# Nanobody substitutions against a LysR-family regulator

The target is a regulatory helix-turn-helix protein of the LysR family from Qipengyuania nanhaisediminis.

Target sequence: MSKKRMETLRLIQLSAFVAAAEKGSVTEAARELGVHRSNVSRYIMDLEDWLSRPLTTDDVPLELTVYGRQFLPIAQQVIELLNDARASLPAAGQ

Starting nanobody, numbered sequentially: QVQLVESGGGLVQPGGSLRLSCAASGFTFSDASMNWYRQVPGQGLEWVTSIGKLGYILYADSVKGRFTVSRDNPKSTVSLQMNSLKPEDTGVYYCMARRGIFVPEEHWGQGTQVTVSS

The two are predicted to dock like this:
């Protein structure tokens, strides 16, 4: 019996989608995240599978689906909350 | 042109209250997270609170339970209700708007003075 992948959302998938959407380019998102373009595409596809909804089209320049436009502010708020929470922590022991 | 204008600062006694307001223009307010920072005399800029575009709220530990942030998207305003004020709350309070994560835009107001003194 093969081990099934757990149904979990990964933060890198959110980051890949948000970076691609904001930069308008999978290639530019890959540069921002320090990964290969194919990894960005895979992360977005995995996020789409988790949502059971397409978020982007295959077009150049990058286009969002209606679902992508609806999900983008949610994904951005998750990342922003984590960034804000991290920024609120005191500096590590000096 | 983007503008953020803080108001509502003043002189108040310890234990008193003030309500700050920040009026925004020149950008799509509902797309931004809104933040309050303060410049305390002799110290760097200190984060006070954030309110996200979909409504998450975070407070610095030093103000939790005493300060309440809110936003009114139709009026393009964010407000900070400050209760149980202490002398250490004295400073210049800045409102800041942020949009984007990987192509970020930050806009700052010019600040409003809050002085908590006997």
């Amino acid at each position: 019996m093969s081990k099934k992948r757990m149904e979990t959302l990964r933060l890198i998938q959110l980051s890949a989608f948000v970076a691609a959407a904001e930069k308008g380019s999978v290639t530019e998102a890959a540069r921002e995240l320090g990964v290969h373009r194919s990894n960005v595409s895979r992360y977005i596809m995995d996020l789409e599978d988790w949502l059971s909804r397409p978020l982007t089209t295959d077009d150049v320049p990058l286009e969002l689906t209606v679902y992508g436009r609806q999900f983008l502010p949610i994904a951005q708020q998750v990342i922003e909350l984590l960034n804000d929470a991290r920024a609120s922590l005191p500096a590590a022991g000096q | 042109q983007v503008q953020l204008v803080e108001s509502g600062g003043g002189l108040v006694q310890p234990g008193g209250s003030l309500r700050l307001s920040c009026a925004a223009s020149g950008f799509t307010f509902s797309d931004a997270s809104m933040n309050w920072y303060r410049q305390v005399p002799g110290q760097g800029l200190e984060w006070v609170t954030s309110i996200g575009k979909l409504g998450y709220i975070l407070y610095a530990d030093s103000v939790k339970g005493r300060f309440t942030v809110s936003r009114d998207n139709p009026k393009s305003t964010v407000s900070l209700q400050m209760n149980s004020l202490k002398p250490e709350d004295t400073g210049v309070y800045y409102c800041m708007a942020r949009r984007g994560i990987f192509v970020p835009e930050e806009h700052w107001g010019q600040g409003t003075q809050v002085t908590v003194s006997s």

All structures and binding changes here are computed predictions that no measurement has confirmed.

## CDR2 and CDR3 against the target helices

Problem 1. How does L58D + I101W, in the binder's CDR2 and CDR3, compare with the starting design?

Solution. Predicted binding is greatly reduced, and the model finds no reliable pose. Binder L58 lay against target L81, D84 and A85, while I101 packed against target V18, Q76, I79 and E80. Aspartate may repel D84 and tryptophan may be too bulky, but the effects cannot be separated. The start remains the working design.

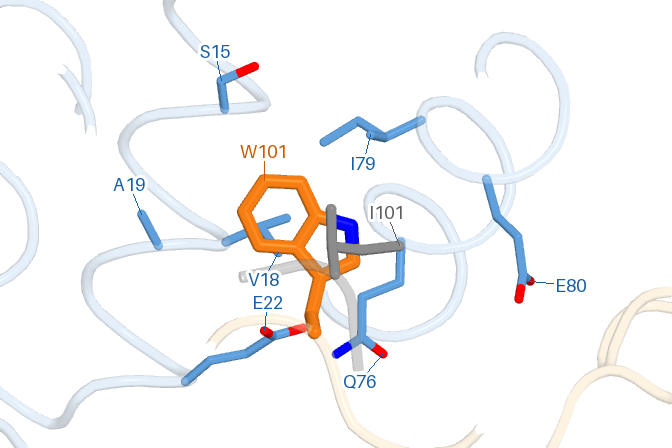
I101W laid onto the earlier pose near target V18, I79 and E80, with the old side chain gray, the new one orange and target residues blue. Throughout, dashed lines are the polar contacts of just the one model drawn; the text follows the consensus of the predictions, so the two can differ.

Problem 2. What does I101N do on its own?

Solution. It is predicted to be severely damaging, leaving no dependable pose. Asparagine is close to isoleucine in size but polar, so it probably makes a poor partner for the hydrophobic target residues V18 and I79. The binder keeps I101.

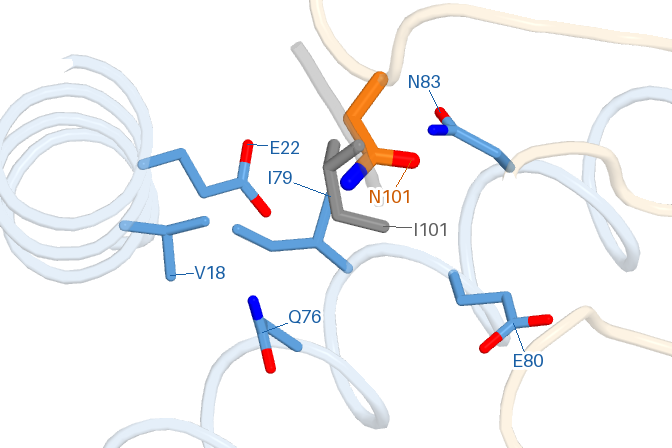
I101N with target V18, Q76, I79 and E80.

Problem 3. What follows from V103G, further along CDR3?

Solution. The variant is far inferior by the score and is dropped. Binder V103 packed against target E22 and K23, and its backbone hydrogen-bonded to E22. Glycine removes the side chain and may leave the loop too flexible, which could explain why no convincing pose emerges.

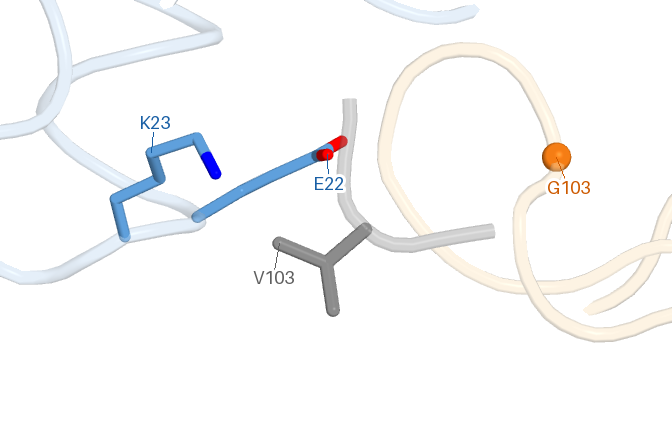
V103G superimposed on the earlier pose, beside target E22 and K23.

Problem 4. How does L54Y in CDR2 fare?

Solution. Predicted binding is sharply reduced, so L54 stays. The leucine rested on target I74 and Q77, with a backbone hydrogen bond to Q77. The variant cannot be placed reliably, perhaps because tyrosine's long, rigid ring does not fit the same space.

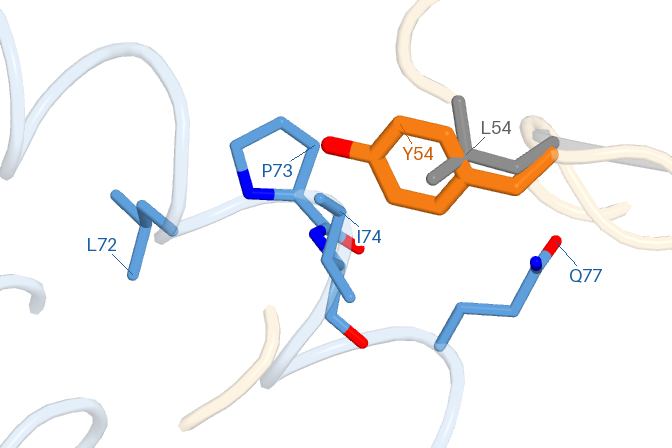
L54Y laid onto the earlier pose, near target P73, I74 and Q77.

Problem 5. What is the effect of G55L + Y56H in the same loop?

Solution. The pair is predicted to be very damaging and is discarded, with its pose uncertain. Binder G55 made a backbone hydrogen bond to target Q77, and Y56 covered target Q77, E80 and L81 while hydrogen-bonding to D84. Leucine could strain the turn, or histidine could fall short of tyrosine's reach.

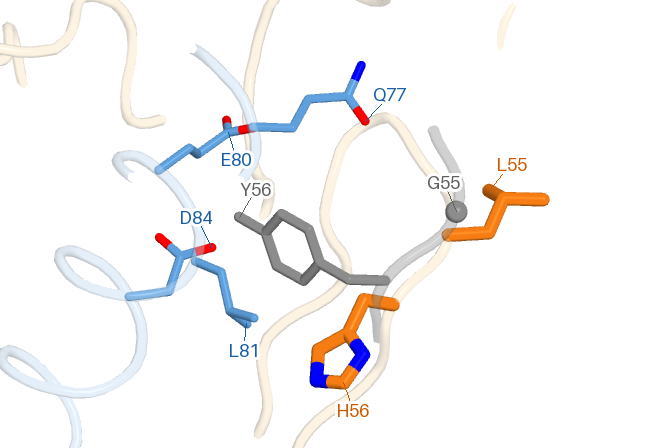
G55L + Y56H with target Q77, E80, L81 and D84.

Problem 6. What happens with F102L in CDR3?

Solution. Predicted binding is heavily reduced, and no trustworthy pose remains. Binder F102 spanned target S15, V18, A19, E32 and L33. Leucine is also hydrophobic, so the loss suggests that this patch needs the size or flat shape of the ring. F102 is retained.

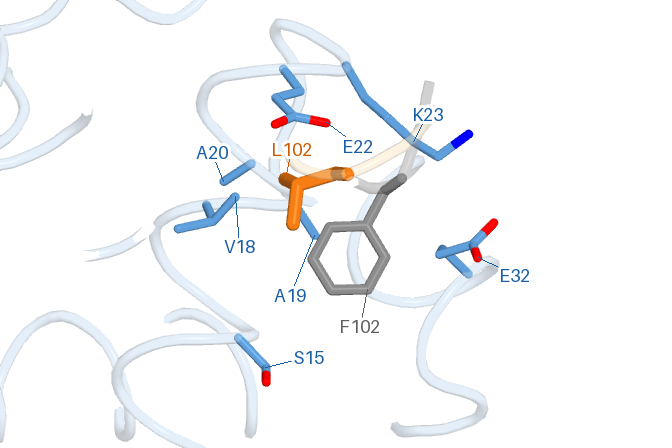
F102L overlaid on the earlier pose, among target S15, V18, A19 and E32.

## Around target E80 and D84

Problem 7. How does G52Y in CDR2 change the prediction?

Solution. Predicted binding is improved. Binder G52 only grazed target Q77, whereas Y52 packs against Q77, E80 and L81 and hydrogen-bonds to D84. The ring apparently fills unused space while presenting a hydroxyl to the acid.

Neighboring binder Y56 gives up its contacts with target Q77 and D84, and binder W47 leaves target S88. Binder R98 gains packing against target E80. This variant becomes the working design.

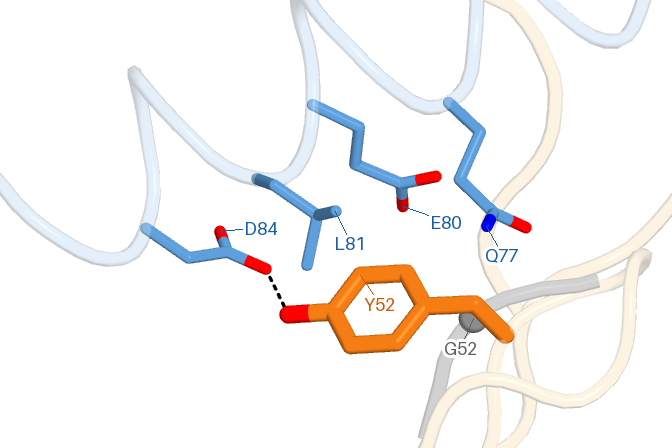
G52Y with target Q77, E80, L81 and D84.

Problem 8. What does R98N in CDR3 do to the working design?

Solution. It is predicted to be highly damaging and is not kept. Binder R98 formed salt bridges with target E80 and D84. Asparagine is neutral and too short to reach as far, which probably explains the lack of a credible pose.

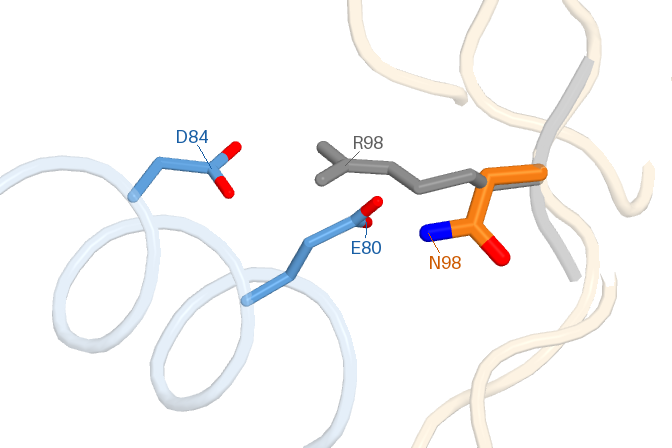
R98N placed on the earlier pose, with target E80 and D84.

Problem 9. How does S33P in CDR1 compare?

Solution. By the score it is far inferior, with no well-defined pose. Binder S33 hydrogen-bonded to target E80. Proline cannot donate a hydrogen bond and also restricts the backbone, and either property could be responsible. Serine stays.

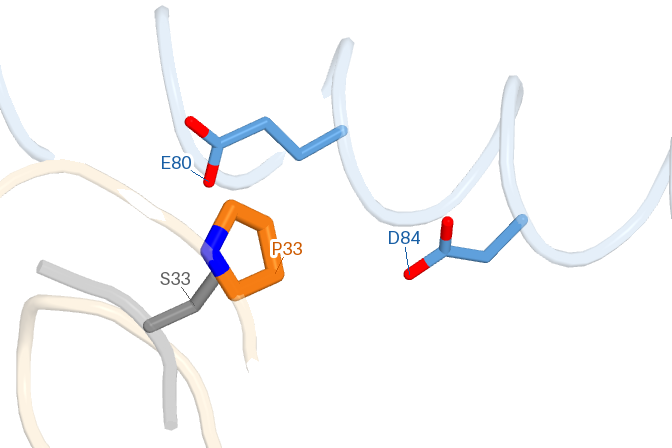
S33P with target E80 and D84.

Problem 10. What comes of R98H + F102I, both in CDR3?

Solution. Predicted binding is greatly reduced, and the pair is set aside without a reliable pose. Histidine is short and mostly uncharged, an unlikely stand-in for arginine at target E80 and D84. Isoleucine lacks the ring that covered target V18, A19 and L33. Both explanations fit the earlier single substitutions, but neither is isolated here.

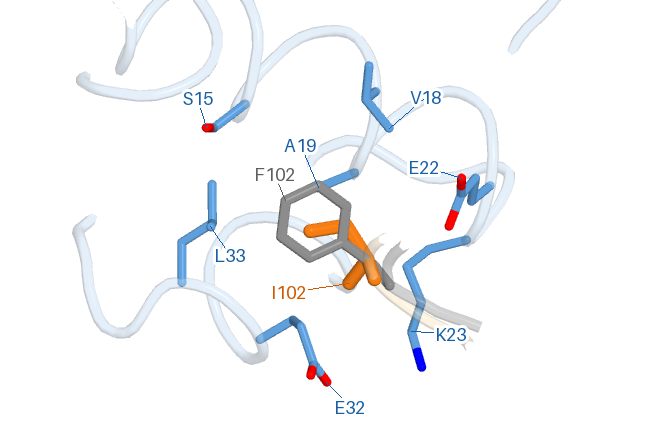
F102I among target S15, V18, A19, E32 and L33.

## Loop contacts across both target surfaces

Problem 11. How does the CDR3 pair G100H + I101L fare?

Solution. It is inferior by the score, although a pose is retained. Binder H100 packs against target E22, which glycine hardly reached. L101 keeps isoleucine's backbone hydrogen bond to target E22 and its packing on Q76, I79 and E80, but loses V18.

Elsewhere, binder L58 gains packing on target L81, and F102 gains a backbone hydrogen bond to target K23. Binder K53 loses packing on target Q76, and R98 loses both its packing on target E80 and its salt bridge to D84. The losses seem to outweigh the gains, and neither substitution is carried forward.

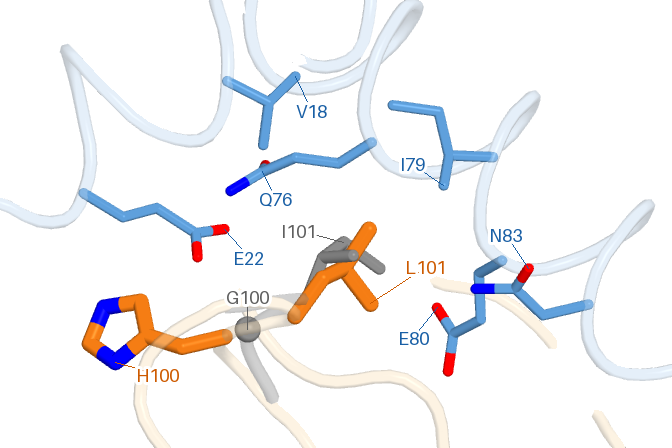
G100H + I101L with target V18, E22, Q76, I79 and E80.

Problem 12. What does Y52K + I101L do across CDR2 and CDR3?

Solution. The combination is predicted to be severely damaging and is dropped. Lysine could pair with the target's acids, but lacks the ring that lay over target Q77, E80 and L81. The pose is now unreliable, whereas it survived with L101 in the previous variant. That casts suspicion on Y52K without isolating it.

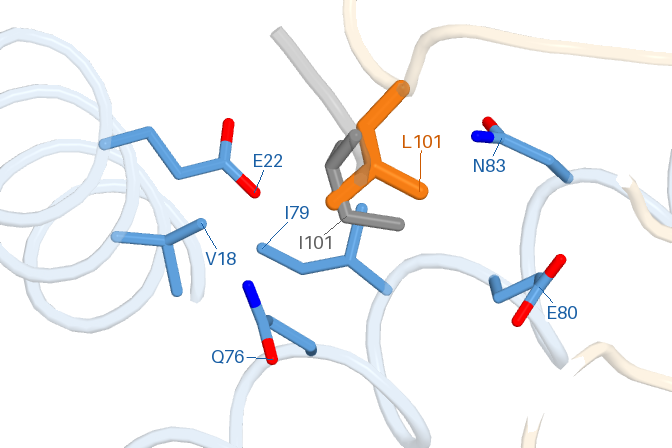
I101L near target V18, Q76, I79 and E80.

Problem 13. What is the result of N35R + K53R, in CDR1 and CDR2?

Solution. The pair is predicted to be advantageous and becomes the working design. Binder N35 had no persistent target contact, but R35 forms salt bridges with target E80 and D84. R53 keeps lysine's packing on target P73 and Q76, trading a hydrogen bond to Q76 for a salt bridge to E80. Binder R98 loses its contacts with target E80.

Long, positive side chains plausibly suit this acidic patch, though the share due to each arginine is unknown.

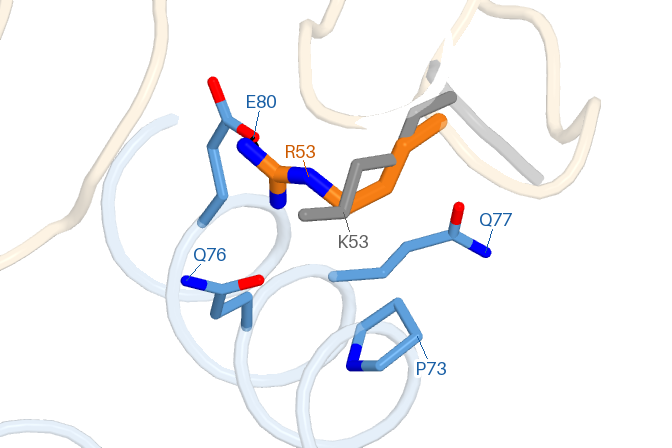
K53R with target P73, Q76, Q77 and E80.

Problem 14. How does L54Y + I101L perform on this background?

Solution. Predicted binding is strongly reduced, with no dependable pose, so both are rejected. Binder L54 was packing on target P73, I74 and Q77, and I101 still reached target V18. Tyrosine at 54 already had a similar effect alone, making it the likelier cause, although L101 may contribute.

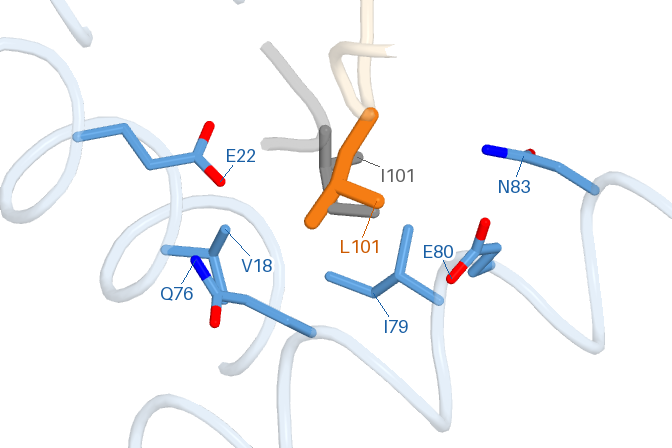
I101L beside target V18, E22, I79 and E80.

Problem 15. What follows from Y56L + F102D, in CDR2 and CDR3?

Solution. The variant is far inferior by the score and is not adopted. Binder Y56 had been packing only on target L81. Aspartate at 102 would replace a broad ring with a negative charge on a largely hydrophobic patch flanked by target E22 and E32. That could explain the absence of a firm pose, but leaves the effect of Y56L unknown.

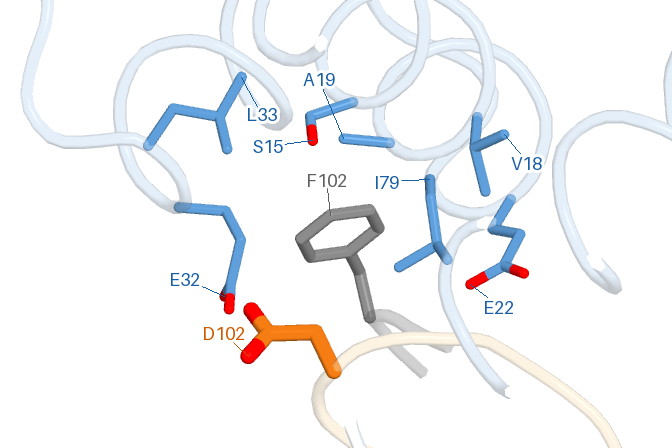
F102D laid onto the earlier pose, near target V18, A19, E22, E32 and L33.

Problem 16. How does R53M + V103P, in CDR2 and CDR3, compare?

Solution. It is superior by the score and becomes the working design. Binder M53 keeps packing on target Q76 but loses arginine's contact with P73 and salt bridge to E80. P103 only brushes target K23 and E32, giving up valine's packing and backbone hydrogen bond to E22. Meanwhile, binder R98 regains its salt bridge to target E80, and F102 adds a backbone hydrogen bond to target K23.

The substituted residues' own contacts do not explain the gain. Methionine may relieve crowding of positive charges around target E80, and proline may stiffen the loop that glycine seemed to loosen. Neither is tested alone.

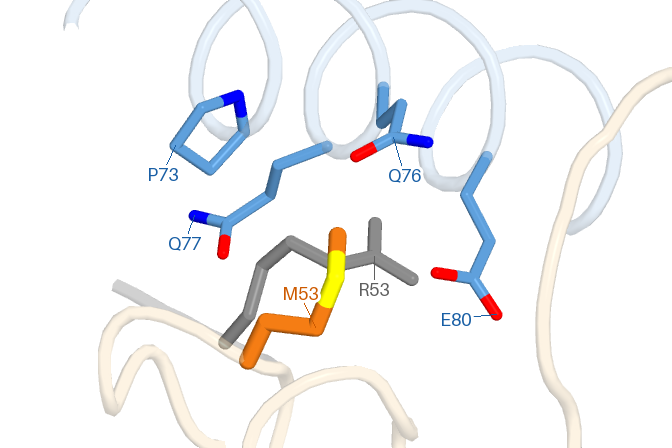
R53M with target P73, Q76, Q77 and E80.

Problem 17. What does Y52G do to the working design?

Solution. Predicted binding is greatly reduced. The binder loses tyrosine's packing on target Q77, E80 and L81 and its hydrogen bond to D84, leaving a glycine that scarcely meets Q77. Binder W47 and Y56 regain packing on target S88 and Q77, respectively, and binder S50 hydrogen-bonds to target D84, but these do not compensate. This single reversal shows that Y52 still matters in the model, and it is kept.

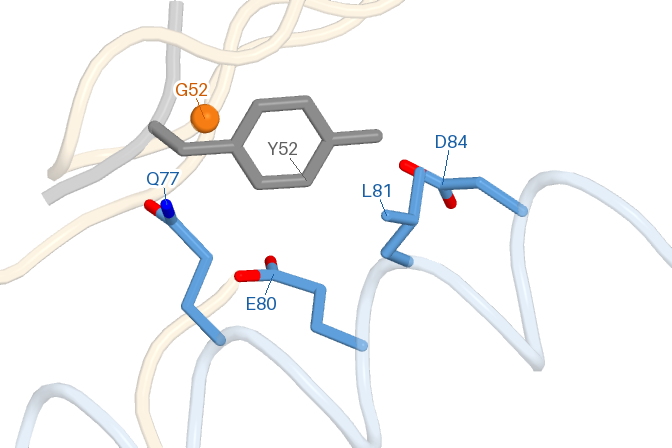
Y52G with target Q77, E80, L81 and D84.

## The whole interface

The best design carries N35R + G52Y + K53M + V103P. It is far superior to the start by the score, and its interface is predicted with confidence.

Best design: QVQLVESGGGLVQPGGSLRLSCAASGFTFSDASMRWYRQVPGQGLEWVTSIYMLGYILYADSVKGRFTVSRDNPKSTVSLQMNSLKPEDTGVYYCMARRGIFPPEEHWGQGTQVTVSS

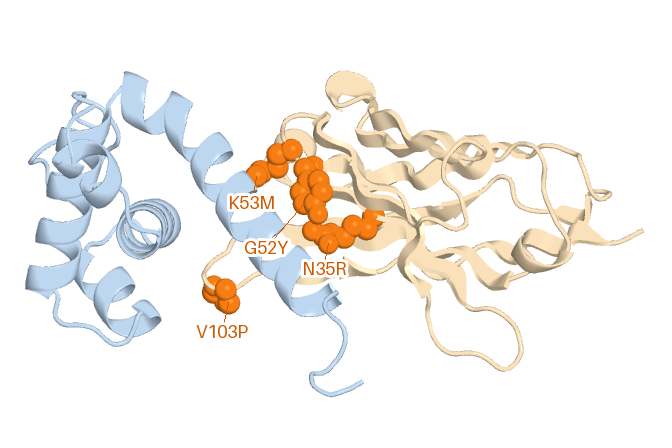
The final complex, with the target pale blue, the binder pale orange and side chains that differ from the start as orange spheres.

The predictions favor a binder that surrounds target E80 and D84 with positive charges and hydrogen-bond donors. Binder R35 and R98 bridge both acids, and S33 hydrogen-bonds to E80. Binder Y52, the best-supported gain, combines a hydrogen bond to D84 with packing on target Q77, E80 and L81. Beside it, binder L54 covers target P73, I74 and Q77, while Y56 rests on target L81.

In CDR3, the predictions favor closely fitting hydrophobic side chains: isoleucine at 101 against target V18 and I79, and phenylalanine at 102 across target S15, V18, A19, E32 and L33. The backbone of this loop hydrogen-bonds to target E22 and K23. Binder M53 and P103 are favored as a pair, so position 53 need not be charged.

The single substitutions predicted to be damaging show what to avoid in the binder: proline at 33, glycine at 52 or 103, tyrosine at 54, a short neutral residue at 98, a polar residue at 101, and loss of the aromatic ring at 102.